The site on this target, a helix-turn-helix conjugative transposon-like domain-containing protein from Clostridium, is a mostly helical surface where aromatic and aliphatic side chains lie among charges of both signs. An antibody Fv must cover the oily parts without stripping water from charged groups it cannot pair. All structures and changes in binding here are computed, not measured.

Target sequence: MLKSAKQELQRVVELAKKGDEKAKENIMLRFKPFVKLYVQAVSPVTRHENDLIKVGMLAVLNAIQSYDINKNNFVEYVEGLIKNSFKHAMEK

Starting Fv: VH: EVQLQQSGAELVRPGASVKLSCTASGFTIADDDMHWVKQRPEQGLEWIGRIDLILADIEYDPSFQGKATITADTSSNTAYLELSSLTSEDTAVYYCTRLITDDDEDVIYWGQGTSVTVSS VL: DIQMTQSPASLSASVGETVTITCRASGNVFYLLAWYQQKQGKSPQLLVYNARRLADGVPSRFSGSGSGTQYSLKINSLQPEDFGSYYCQHFSFRGPLTFGGGTKLEVK

The two are predicted to dock like this:
């Protein structure tokens, strides 16, 4: 049940990595709520909230391209890139 | 409005199993994650695990591996916690809680709790 | 895994006093921290989420602050209904949740 769903997520990530645009869009939509969560946590009332969402979504896209199945869990990898992106954006 | 309605109190014998339910309204569990938390009498809060149907992920605290099984049924909008091989250490109140949401509501909701008493 | 160290474990105070409860995380939690009040026999009630945001209906005498690894809950001008237990909680979108050990706030 959840095992086959994990395999399906991994398949979609691999398609996205190969350039499948629908697969990229699928991954982006799945992670958008998590990006919004981190944006709310770090800048809950800011005029730059939409900019931070954009930064976080770019981190998801970069994660698809840079992800190495042999080194990382994809969800953990995405979380790390999002956090790093927000650390840089907040230093401005 | 978001609500988490949990099943009723359980009185069970050592060695038995119990399956607790948490039914969501105001959101769809397929679009969010659900956590289970244990609180023994006069003790703090212990995380048991979570189920996330968006990311196809389920995770348990190591101390609950083999003790707890978390499942969900999207058609009934219900998450479940099954506890096996019950002992007196499993006597506790068990909560479900929701931690990921859109930004138009409070981000954290708790069920009312289910009391489980393991008694010989 | 992130560990949360909450202090003090117990606190005695009088109505009208200001108290502060602290949570230290073993690593950066990026404001993903909540504070709860729990009355005996009840489920935890959210006070503060995302470290600094007051939940709906929570009196303004409650406030949360902090960043990185250190966070605090402040209660200005304690009221009789504020006595009870308080917990901090960290979460991430992949889990787990981590709870502080709790602070029992008692009337002096």
């Amino acid at each position: 049940m959840l095992k086959s769903a994990k395999q399906e997520l991994q398949r979609v990530v691999e398609l996205a990595k190969k350039g499948d645009e629908k697969a990229k869009e699928n991954i982006m939509l799945r992670f958008k709520p998590f990006v919004k969560l981190y944006v709310q946590a770090v800048s809950p009332v800011t005029r730059h909230e939409n900019d931070l969402i954009k930064v976080g979504m770019l981190a998801v896209l970069n994660a698809i391209q840079s992800y190495d199945i042999n080194k990382n869990n994809f969800v953990e990898y995405v979380e790390g890139l999002i956090k790093n992106s927000f650390k840089h954006a907040m230093e401005k | 409005e978001v609500q988490l309605q949990q099943s009723g109190a359980e009185l069970v014998r050592p060695g038995a199993s119990v399956k607790l339910s948490c039914t969501a309204s105001g959101f769809t569990i397929a679009d969010d994650d659900m956590h289970w938390v244990k609180q023994r009498p006069e003790q703090g809060l212990e995380w048991i695990g979570r189920i996330d149907l968006i990311l196809a992920d389920i995770e348990y605290d190591p101390s609950f591996q083999g003790k707890a099984t978390i499942t969900a049924d999207t058609s009934s909008n219900t998450a479940y916690l099954e506890l096996s091989s019950l002992t007196s250490e499993d006597t506790a109140v068990y909560y479900c809680t929701r931690l990921i949401t859109d930004d138009d509501e409070d981000v954290i909701y708790w069920g009312q709790g289910t009391s489980v008493t393991v008694s010989s | 895994d992130i560990q949360m160290t909450q202090s003090p474990a117990s606190l005695s105070a009088s109505v009208g006093e200001t108290v502060t409860i602290t949570c230290r995380a073993s690593g950066n939690v990026f404001y993903l921290l909540a504070w709860y009040q729990q009355k005996q026999g009840k489920s935890p009630q959210l006070l503060v989420y995302n470290a600094r945001r007051l939940a709906d209906g929570v009196p303004s005498r409650f406030s949360g602050s902090g960043s990185g690894t250190q966070y605090s809950l402040k209660i200005n001008s304690l009221q009789p209904e504020d006595f009870g237990s308080y917990y901090c909680q960290h979460f991430s979108f992949r889990g787990p949740l981590t709870f502080g050990g709790g602070t029992k706030l008692e009337v002096k």

Numbering is sequential along each chain. Each step mutates the template, meaning the best design so far, and is compared with it.

## Step 1: Heavy 55 and 56, light 32 and 94

The heavy chain takes alanine in place of Leu55, which rests on target Phe31, Phe34 and Val75, and asparagine in place of Ala56, against target Ala5 and Lys6. The light chain takes tyrosine in place of Leu32, against target Leu37, Tyr38 and Ala41, and glycine in place of Arg94, which touches target Val75 and pairs with Glu76.

For binding, this set is predicted to be detrimental, and the template stays. No reliable placement emerges; lost packing and crowding by tyrosine are both possible causes.

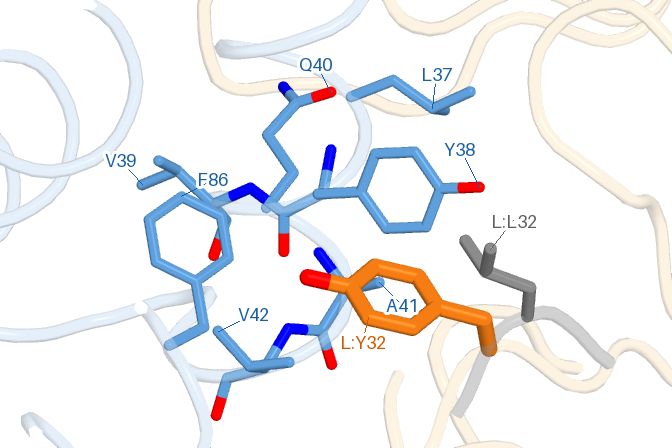
Tyrosine in place of light Leu32, overlaid on the template's pose near target Leu37, Tyr38 and Ala41, with the old side chain gray, the new orange and the target blue. Here and below, any dashes link polar atoms that lie close in one sampled model; only those that persist from model to model count as bonds in the text.

## Step 2: Heavy 54 and 103, light 30 and 53

Glycine goes in place of heavy Ile54, which packs and hydrogen-bonds with target Arg30, and of heavy Asp103, which grazes target Gln40. The light chain takes glutamate in place of Phe30, against target Lys83, and lysine in place of Arg53, loosely near target Gln40.

The mutant is classed as affinity-neutral by prediction and is not kept. Glu30 meets target Tyr38, and heavy Leu55 reaches target Arg30, perhaps compensating as Gly54 lets go.

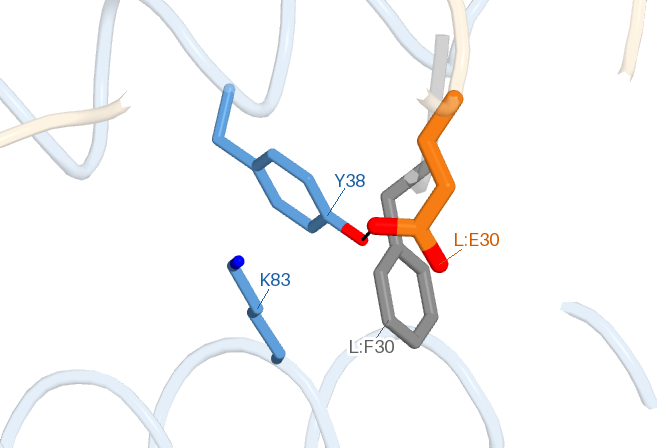
Glutamate in place of light Phe30, with target Tyr38 and Lys83.

## Step 3: Heavy 55, light 31 and 50

Histidine goes in place of heavy Leu55, on the target's phenylalanines. Phenylalanine goes in place of light Tyr31, which touches target Ala41, Val42 and Met90, and of light Asn50, against target Ala41.

With these introduced, predicted affinity holds steady, and the template is unchanged. His55 leaves target Phe34 and Val75 but hydrogen-bonds to the Arg30 backbone. Phe31 keeps only target Ala41, while Phe50 adds target Leu37 and Gln40. Gains and losses plausibly cancel.

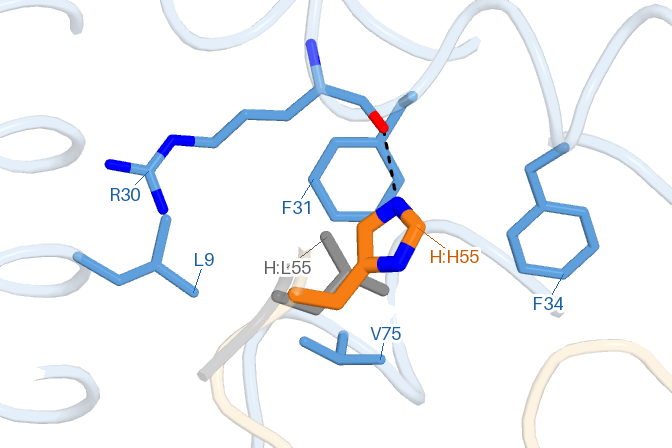
Histidine in place of heavy Leu55, with target Arg30, Phe31 and Phe34.

## Step 4: Heavy 57, 102 and 103

The heavy chain takes glutamate in place of Asp57, threonine in place of Asp102 and arginine in place of Asp103. Asp57 forms a salt bridge with target Lys6, Asp102 has no stable partner, and Asp103 skims target Gln40.

The computed effect is an improvement, and this becomes the template. The salt bridge disappears, but Thr102 and Arg103 settle on target Pro33, and light Phe30 reaches target Met90. Replacing unpaired carboxylates may ease approach to a nonpolar surface, though no mutation is isolated.

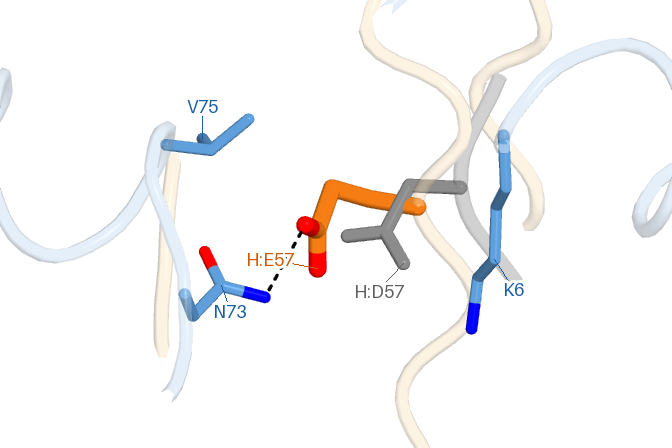
Glutamate in place of heavy Asp57, with target Lys6, Asn73 and Val75.

## Step 5: Heavy 55, light 91 and 92

Arginine goes in place of heavy Leu55, on the target's phenylalanines. The light chain takes methionine in place of Phe91, currently without a stable partner, and aspartate in place of Ser92, which brushes target Glu79.

The combination seems, in prediction, to diminish affinity sharply and is dropped. No dependable complex is found. Forcing arginine's charge into an oily patch is one plausible cause.

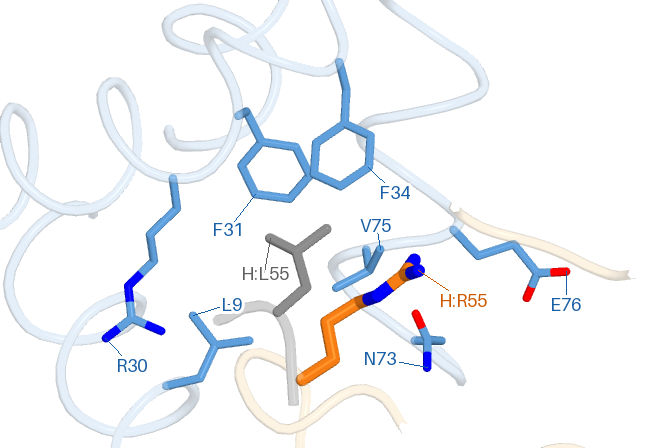
Arginine in place of heavy Leu55, overlaid on the template's pose near target Phe31, Phe34 and Val75.

## Step 6: Light 30

The only mutation is arginine in place of light Phe30, which lies against target Met90 and Glu91.

Modeling suggests that this greatly loosens binding, so phenylalanine stays. The variant has no convincing placement. Arginine presumably covers methionine less well than a ring does, and the target's nearby lysines may repel it.

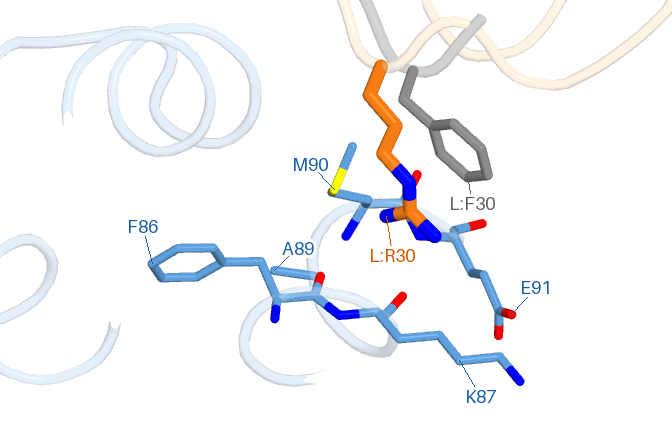
Arginine in place of light Phe30, overlaid on the template's pose near target Lys87, Met90 and Glu91.

## Step 7: Light 92

Aspartate in place of light Ser92, which only brushes target Glu79, now comes alone.

For binding, it is predicted to be beneficial, and it enters the template. Asp92 hydrogen-bonds to target Tyr38 and forms a salt bridge with Lys83, apparently outweighing repulsion from Glu79. The loss in step 5 therefore probably involves the other mutations there.

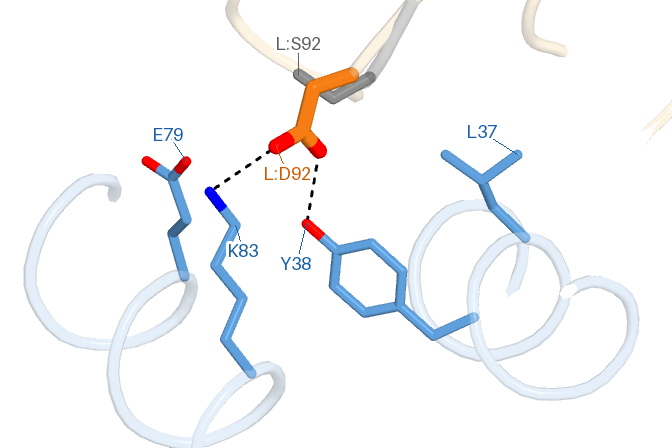
Aspartate in place of light Ser92, with target Tyr38, Glu79 and Lys83.

## Step 8: Heavy 54

Asparagine goes in place of heavy Ile54, which packs against target Arg30 and Phe34 and hydrogen-bonds to Arg30 through its own backbone.

The predicted classification is affinity-neutral, and the template stays. Asn54 adds a hydrogen bond to the target Arg30 backbone but gives up Phe34, seemingly an even trade.

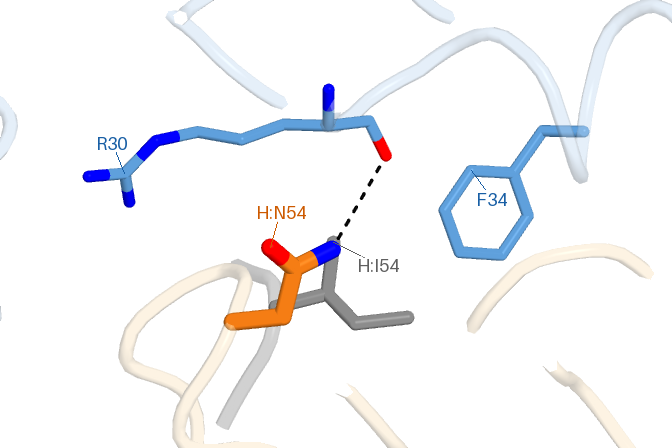
Asparagine in place of heavy Ile54, with target Arg30 and Phe34.

## Step 9: Heavy 52 and 57, light 50

The heavy chain takes asparagine in place of Asp52 and glutamine in place of Glu57, which graze target Phe34 and Val75, respectively. Aspartate goes in place of light Asn50, which hydrogen-bonds to target Gln40 and packs on Ala41.

With these introduced, predicted affinity falls, and none is kept. Gln57 packs on target Val75, but Asp50 loses the hydrogen bond and the packing. That may be the cost, since a carboxylate cannot donate hydrogen bonds as an amide does.

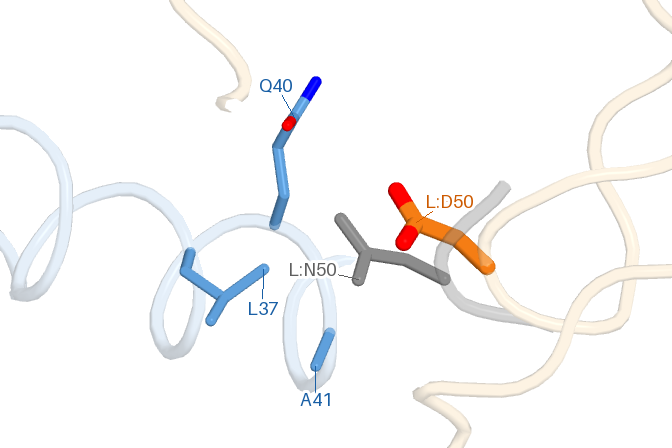
Aspartate in place of light Asn50, with target Gln40 and Ala41.

## Step 10: Heavy 101

Isoleucine goes in place of heavy Thr101, which makes only glancing contact with target Pro33.

The computed effect on binding is a reduction, so threonine stays. Isoleucine makes the same faint contact, leaving the result unexplained.

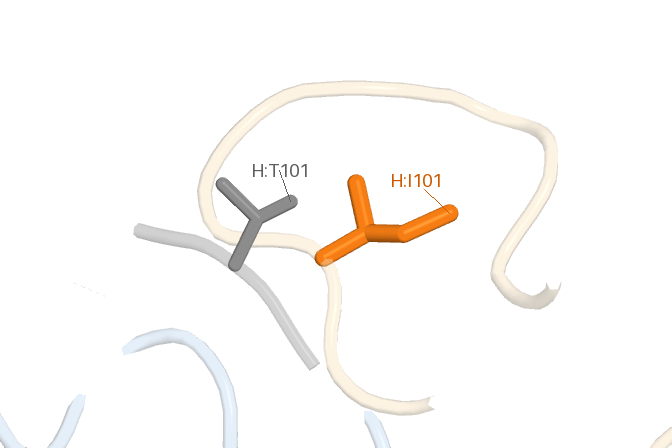
Isoleucine in place of heavy Thr101, with no target residue close enough to draw.

## Step 11: Heavy 52, 100 and 105, light 31

The heavy chain takes phenylalanine in place of Asp52, which grazes target Phe34, methionine in place of Ile100, which packs on it, and leucine in place of the unengaged Glu105. Methionine also goes in place of light Tyr31, which touches target Ala41 and hydrogen-bonds to the Lys92 backbone.

The set seems to leave predicted affinity intact and is not adopted. Met100 adds target Pro33, and Leu105 covers target Lys36, Leu37 and Gln40. Hydrogen bonds from light positions 31, 50 and 52 vanish, perhaps offsetting that packing.

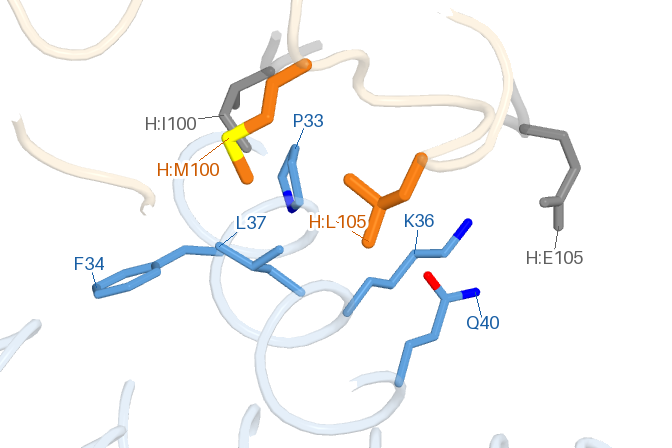
Methionine in place of heavy Ile100 and leucine in place of heavy Glu105, with target Pro33, Phe34, Lys36, Leu37 and Gln40.

## Step 12: Heavy 31, 54 and 58, light 31

Asparagine goes in place of heavy Asp31, which has no stable contact, heavy Ile54, on target Arg30 and Phe34, and light Tyr31, at target Ala41 and Lys92. Leucine goes in place of heavy Ile58, against target Leu2.

The modeled complex suggests tighter binding, and this becomes the template. Light Asn31 and heavy Asn54 hydrogen-bond to the target backbone at Ala41 and Arg30, respectively. Leu58 keeps its partner, and heavy Asn31 remains unengaged. Asn54 alone was neutral, so the gain probably needs other members of the set.

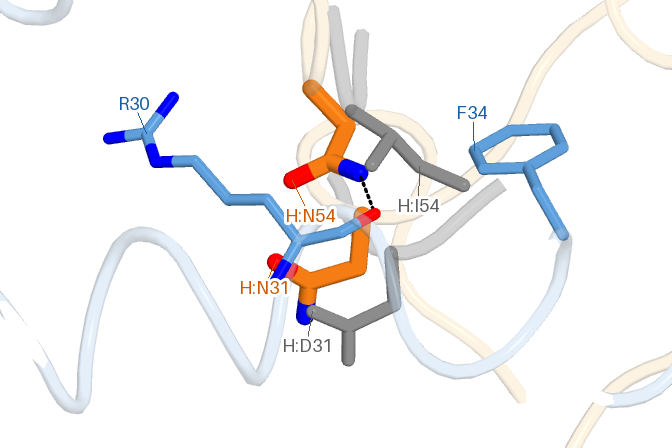
Asparagine in place of heavy Ile54 and Asp31, with target Arg30 and Phe34.

## Step 13: Heavy 53 and 58, light 32 and 93

The heavy chain takes phenylalanine in place of Leu53 and isoleucine in place of Leu58, both on target Leu2. The light chain takes isoleucine in place of Leu32, against target Leu37, Tyr38 and Ala41, and tryptophan in place of Phe93, amid target Phe31, Phe34, Tyr38, Val75 and Glu79.

For binding, this is predicted to be strongly detrimental and is discarded. Trp93 retains only the target's phenylalanines, Ile32 loses target Ala41, and Phe53 loses target Leu2. All remain hydrophobic, which points toward poorer shape matching.

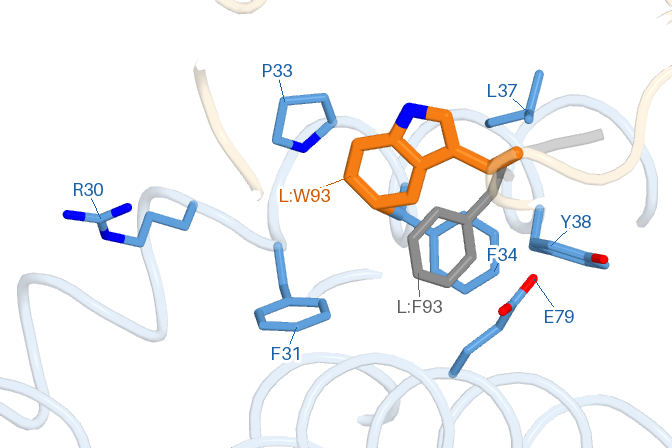
Tryptophan in place of light Phe93, with target Phe31, Phe34, Tyr38 and Glu79.

## Step 14: Light 30

Aspartate goes in place of light Phe30, which rests on target Met90.

The mutant is classed as affinity-reducing by prediction, so the template stays. Asp30 hydrogen-bonds to target Tyr38 but leaves Met90, and that packing appears to be worth more. Glutamate was tolerated in step 2, but alongside other mutations and before Phe30 reached Met90.

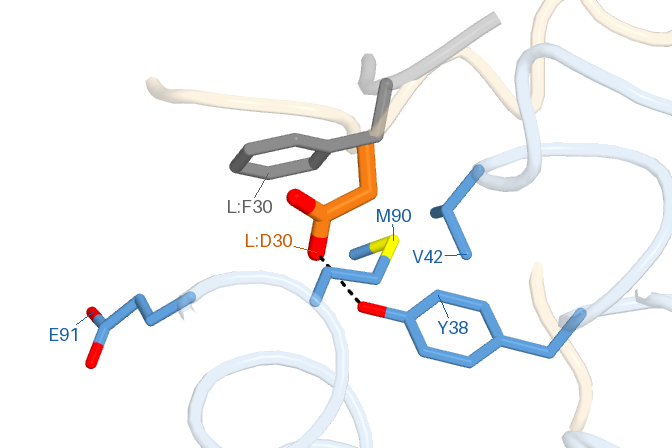
Aspartate in place of light Phe30, with target Tyr38 and Met90.

## Step 15: Light 94

Serine goes in place of light Arg94, which lies along target Val75 and Glu76 and now forms its salt bridge with Glu79.

With serine introduced, predicted affinity falls, and arginine is retained. Ser94 hydrogen-bonds to target Glu79 but probably lacks the reach and charge to serve this acidic patch.

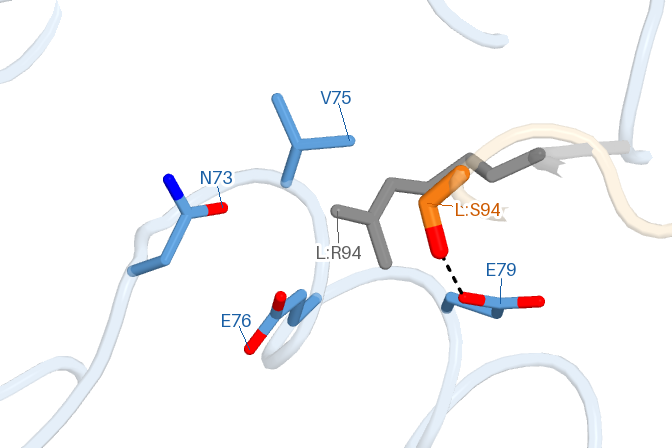
Serine in place of light Arg94, with target Val75, Glu76 and Glu79.

## Step 16: Light 31, 50 and 92

The light chain takes valine in place of Asn31, tyrosine in place of Asn50 and methionine in place of Asp92. The old residues hydrogen-bond to target Ala41, Gln40 and Tyr38, respectively, and Asp92 also pairs with target Lys83.

The computed effect is a large reduction, and the template stands. Val31 meets target Pro44 and Tyr50 covers target Leu37 and Gln40, while Met92 hardly engages. The new packing apparently cannot replace the lost polar bonds.

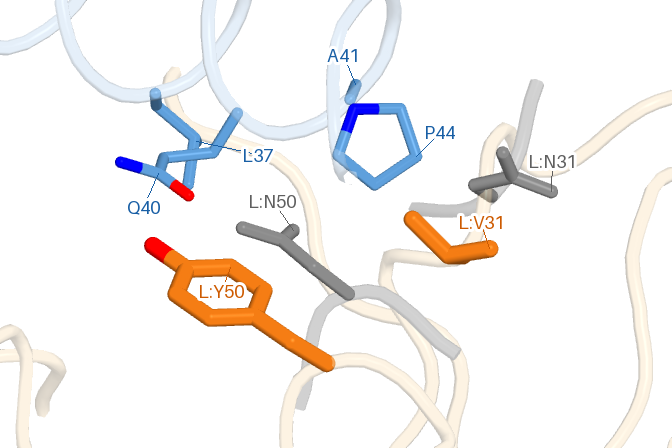
Tyrosine in place of light Asn50 and valine in place of light Asn31, with target Leu37, Gln40, Ala41 and Pro44.

## Step 17: Light 93

Valine goes in place of light Phe93, which nestles among the target's aromatic rings.

This seems to diminish predicted affinity and is not kept. Val93 holds target Phe34 and Glu79 but loses Phe31, Tyr38 and Val75. Together with the tryptophan variant, this suggests a space well matched to phenylalanine.

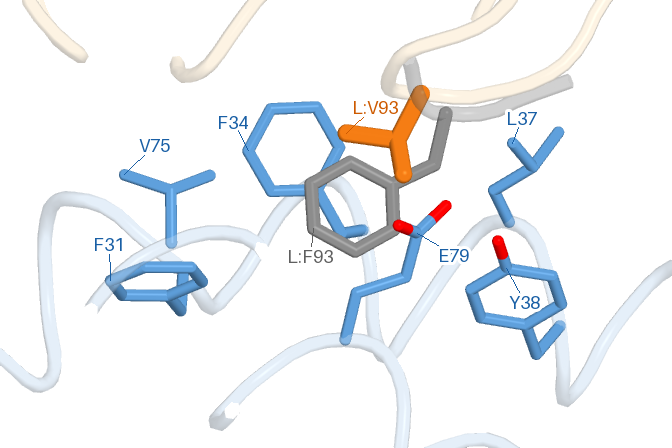
Valine in place of light Phe93, with target Phe31, Phe34, Tyr38, Val75 and Glu79.

## Step 18: Heavy 101, light 50 and 94

Aspartate goes in place of heavy Thr101, which grazes target Pro33, and of light Asn50, hydrogen-bonded to target Gln40. Tyrosine goes in place of light Arg94, paired with target Glu79.

The modeled complex suggests much looser binding, so the template stays. Asp101 gains nothing, Asp50 trades its hydrogen bond for contact with target Ala41, and Tyr94 keeps only target Val75. Adding acids while removing a salt bridge probably compounds the loss.

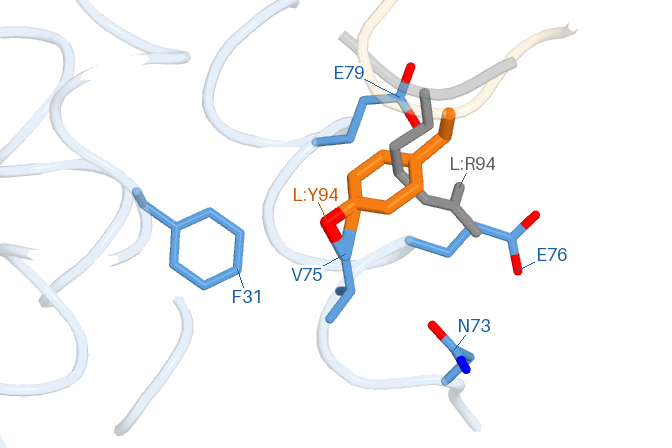
Tyrosine in place of light Arg94, with target Val75, Glu76 and Glu79.

## What the target asks of a binder

The best design comes from step 12 and also carries the mutations of steps 4 and 7. It is predicted to bind far better than the start, with moderate confidence in the modeled interface.

Final Fv: VH: EVQLQQSGAELVRPGASVKLSCTASGFTIANDDMHWVKQRPEQGLEWIGRIDLNLAELEYDPSFQGKATITADTSSNTAYLELSSLTSEDTAVYYCTRLITTRDEDVIYWGQGTSVTVSS VL: DIQMTQSPASLSASVGETVTITCRASGNVFNLLAWYQQKQGKSPQLLVYNARRLADGVPSRFSGSGSGTQYSLKINSLQPEDFGSYYCQHFDFRGPLTFGGGTKLEVK

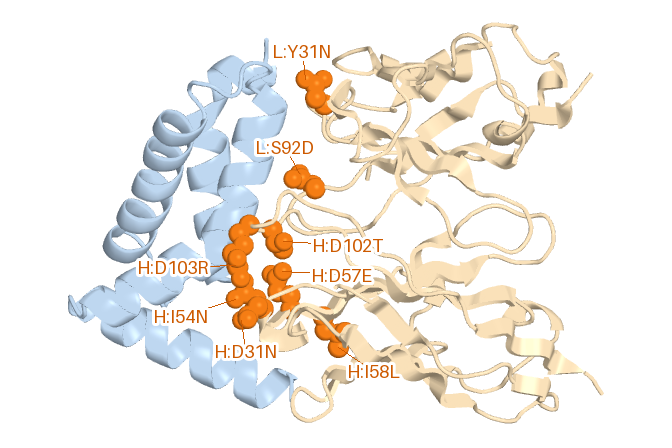
The final complex, with the target pale blue, the binder pale orange and side chains that differ from the start as orange spheres.

The predictions favor closely fitted nonpolar side chains over the target's Phe31, Phe34, Leu37, Tyr38 and Val75: phenylalanine at light 93, with support from leucines at heavy 55 and light 32. Light 30 prefers phenylalanine against target Met90.

Around that core, they favor matched polar groups: aspartate at light 92 for target Tyr38 and Lys83, and arginine at light 94 for target Glu79. Asparagines at light 31 and 50 suit the target's Ala41 backbone and Gln40, though that evidence comes from combined mutations. Heavy 54 accepts isoleucine or asparagine.

The predictions argue against charge at light 30 once it packs on target Met90, shrinking light 93 or 94, and isoleucine at heavy 101. Less certainly, they discourage arginine at heavy 55, aspartate at light 50, tryptophan at light 93, and trading the light chain's polar bonds wholesale for hydrophobic bulk.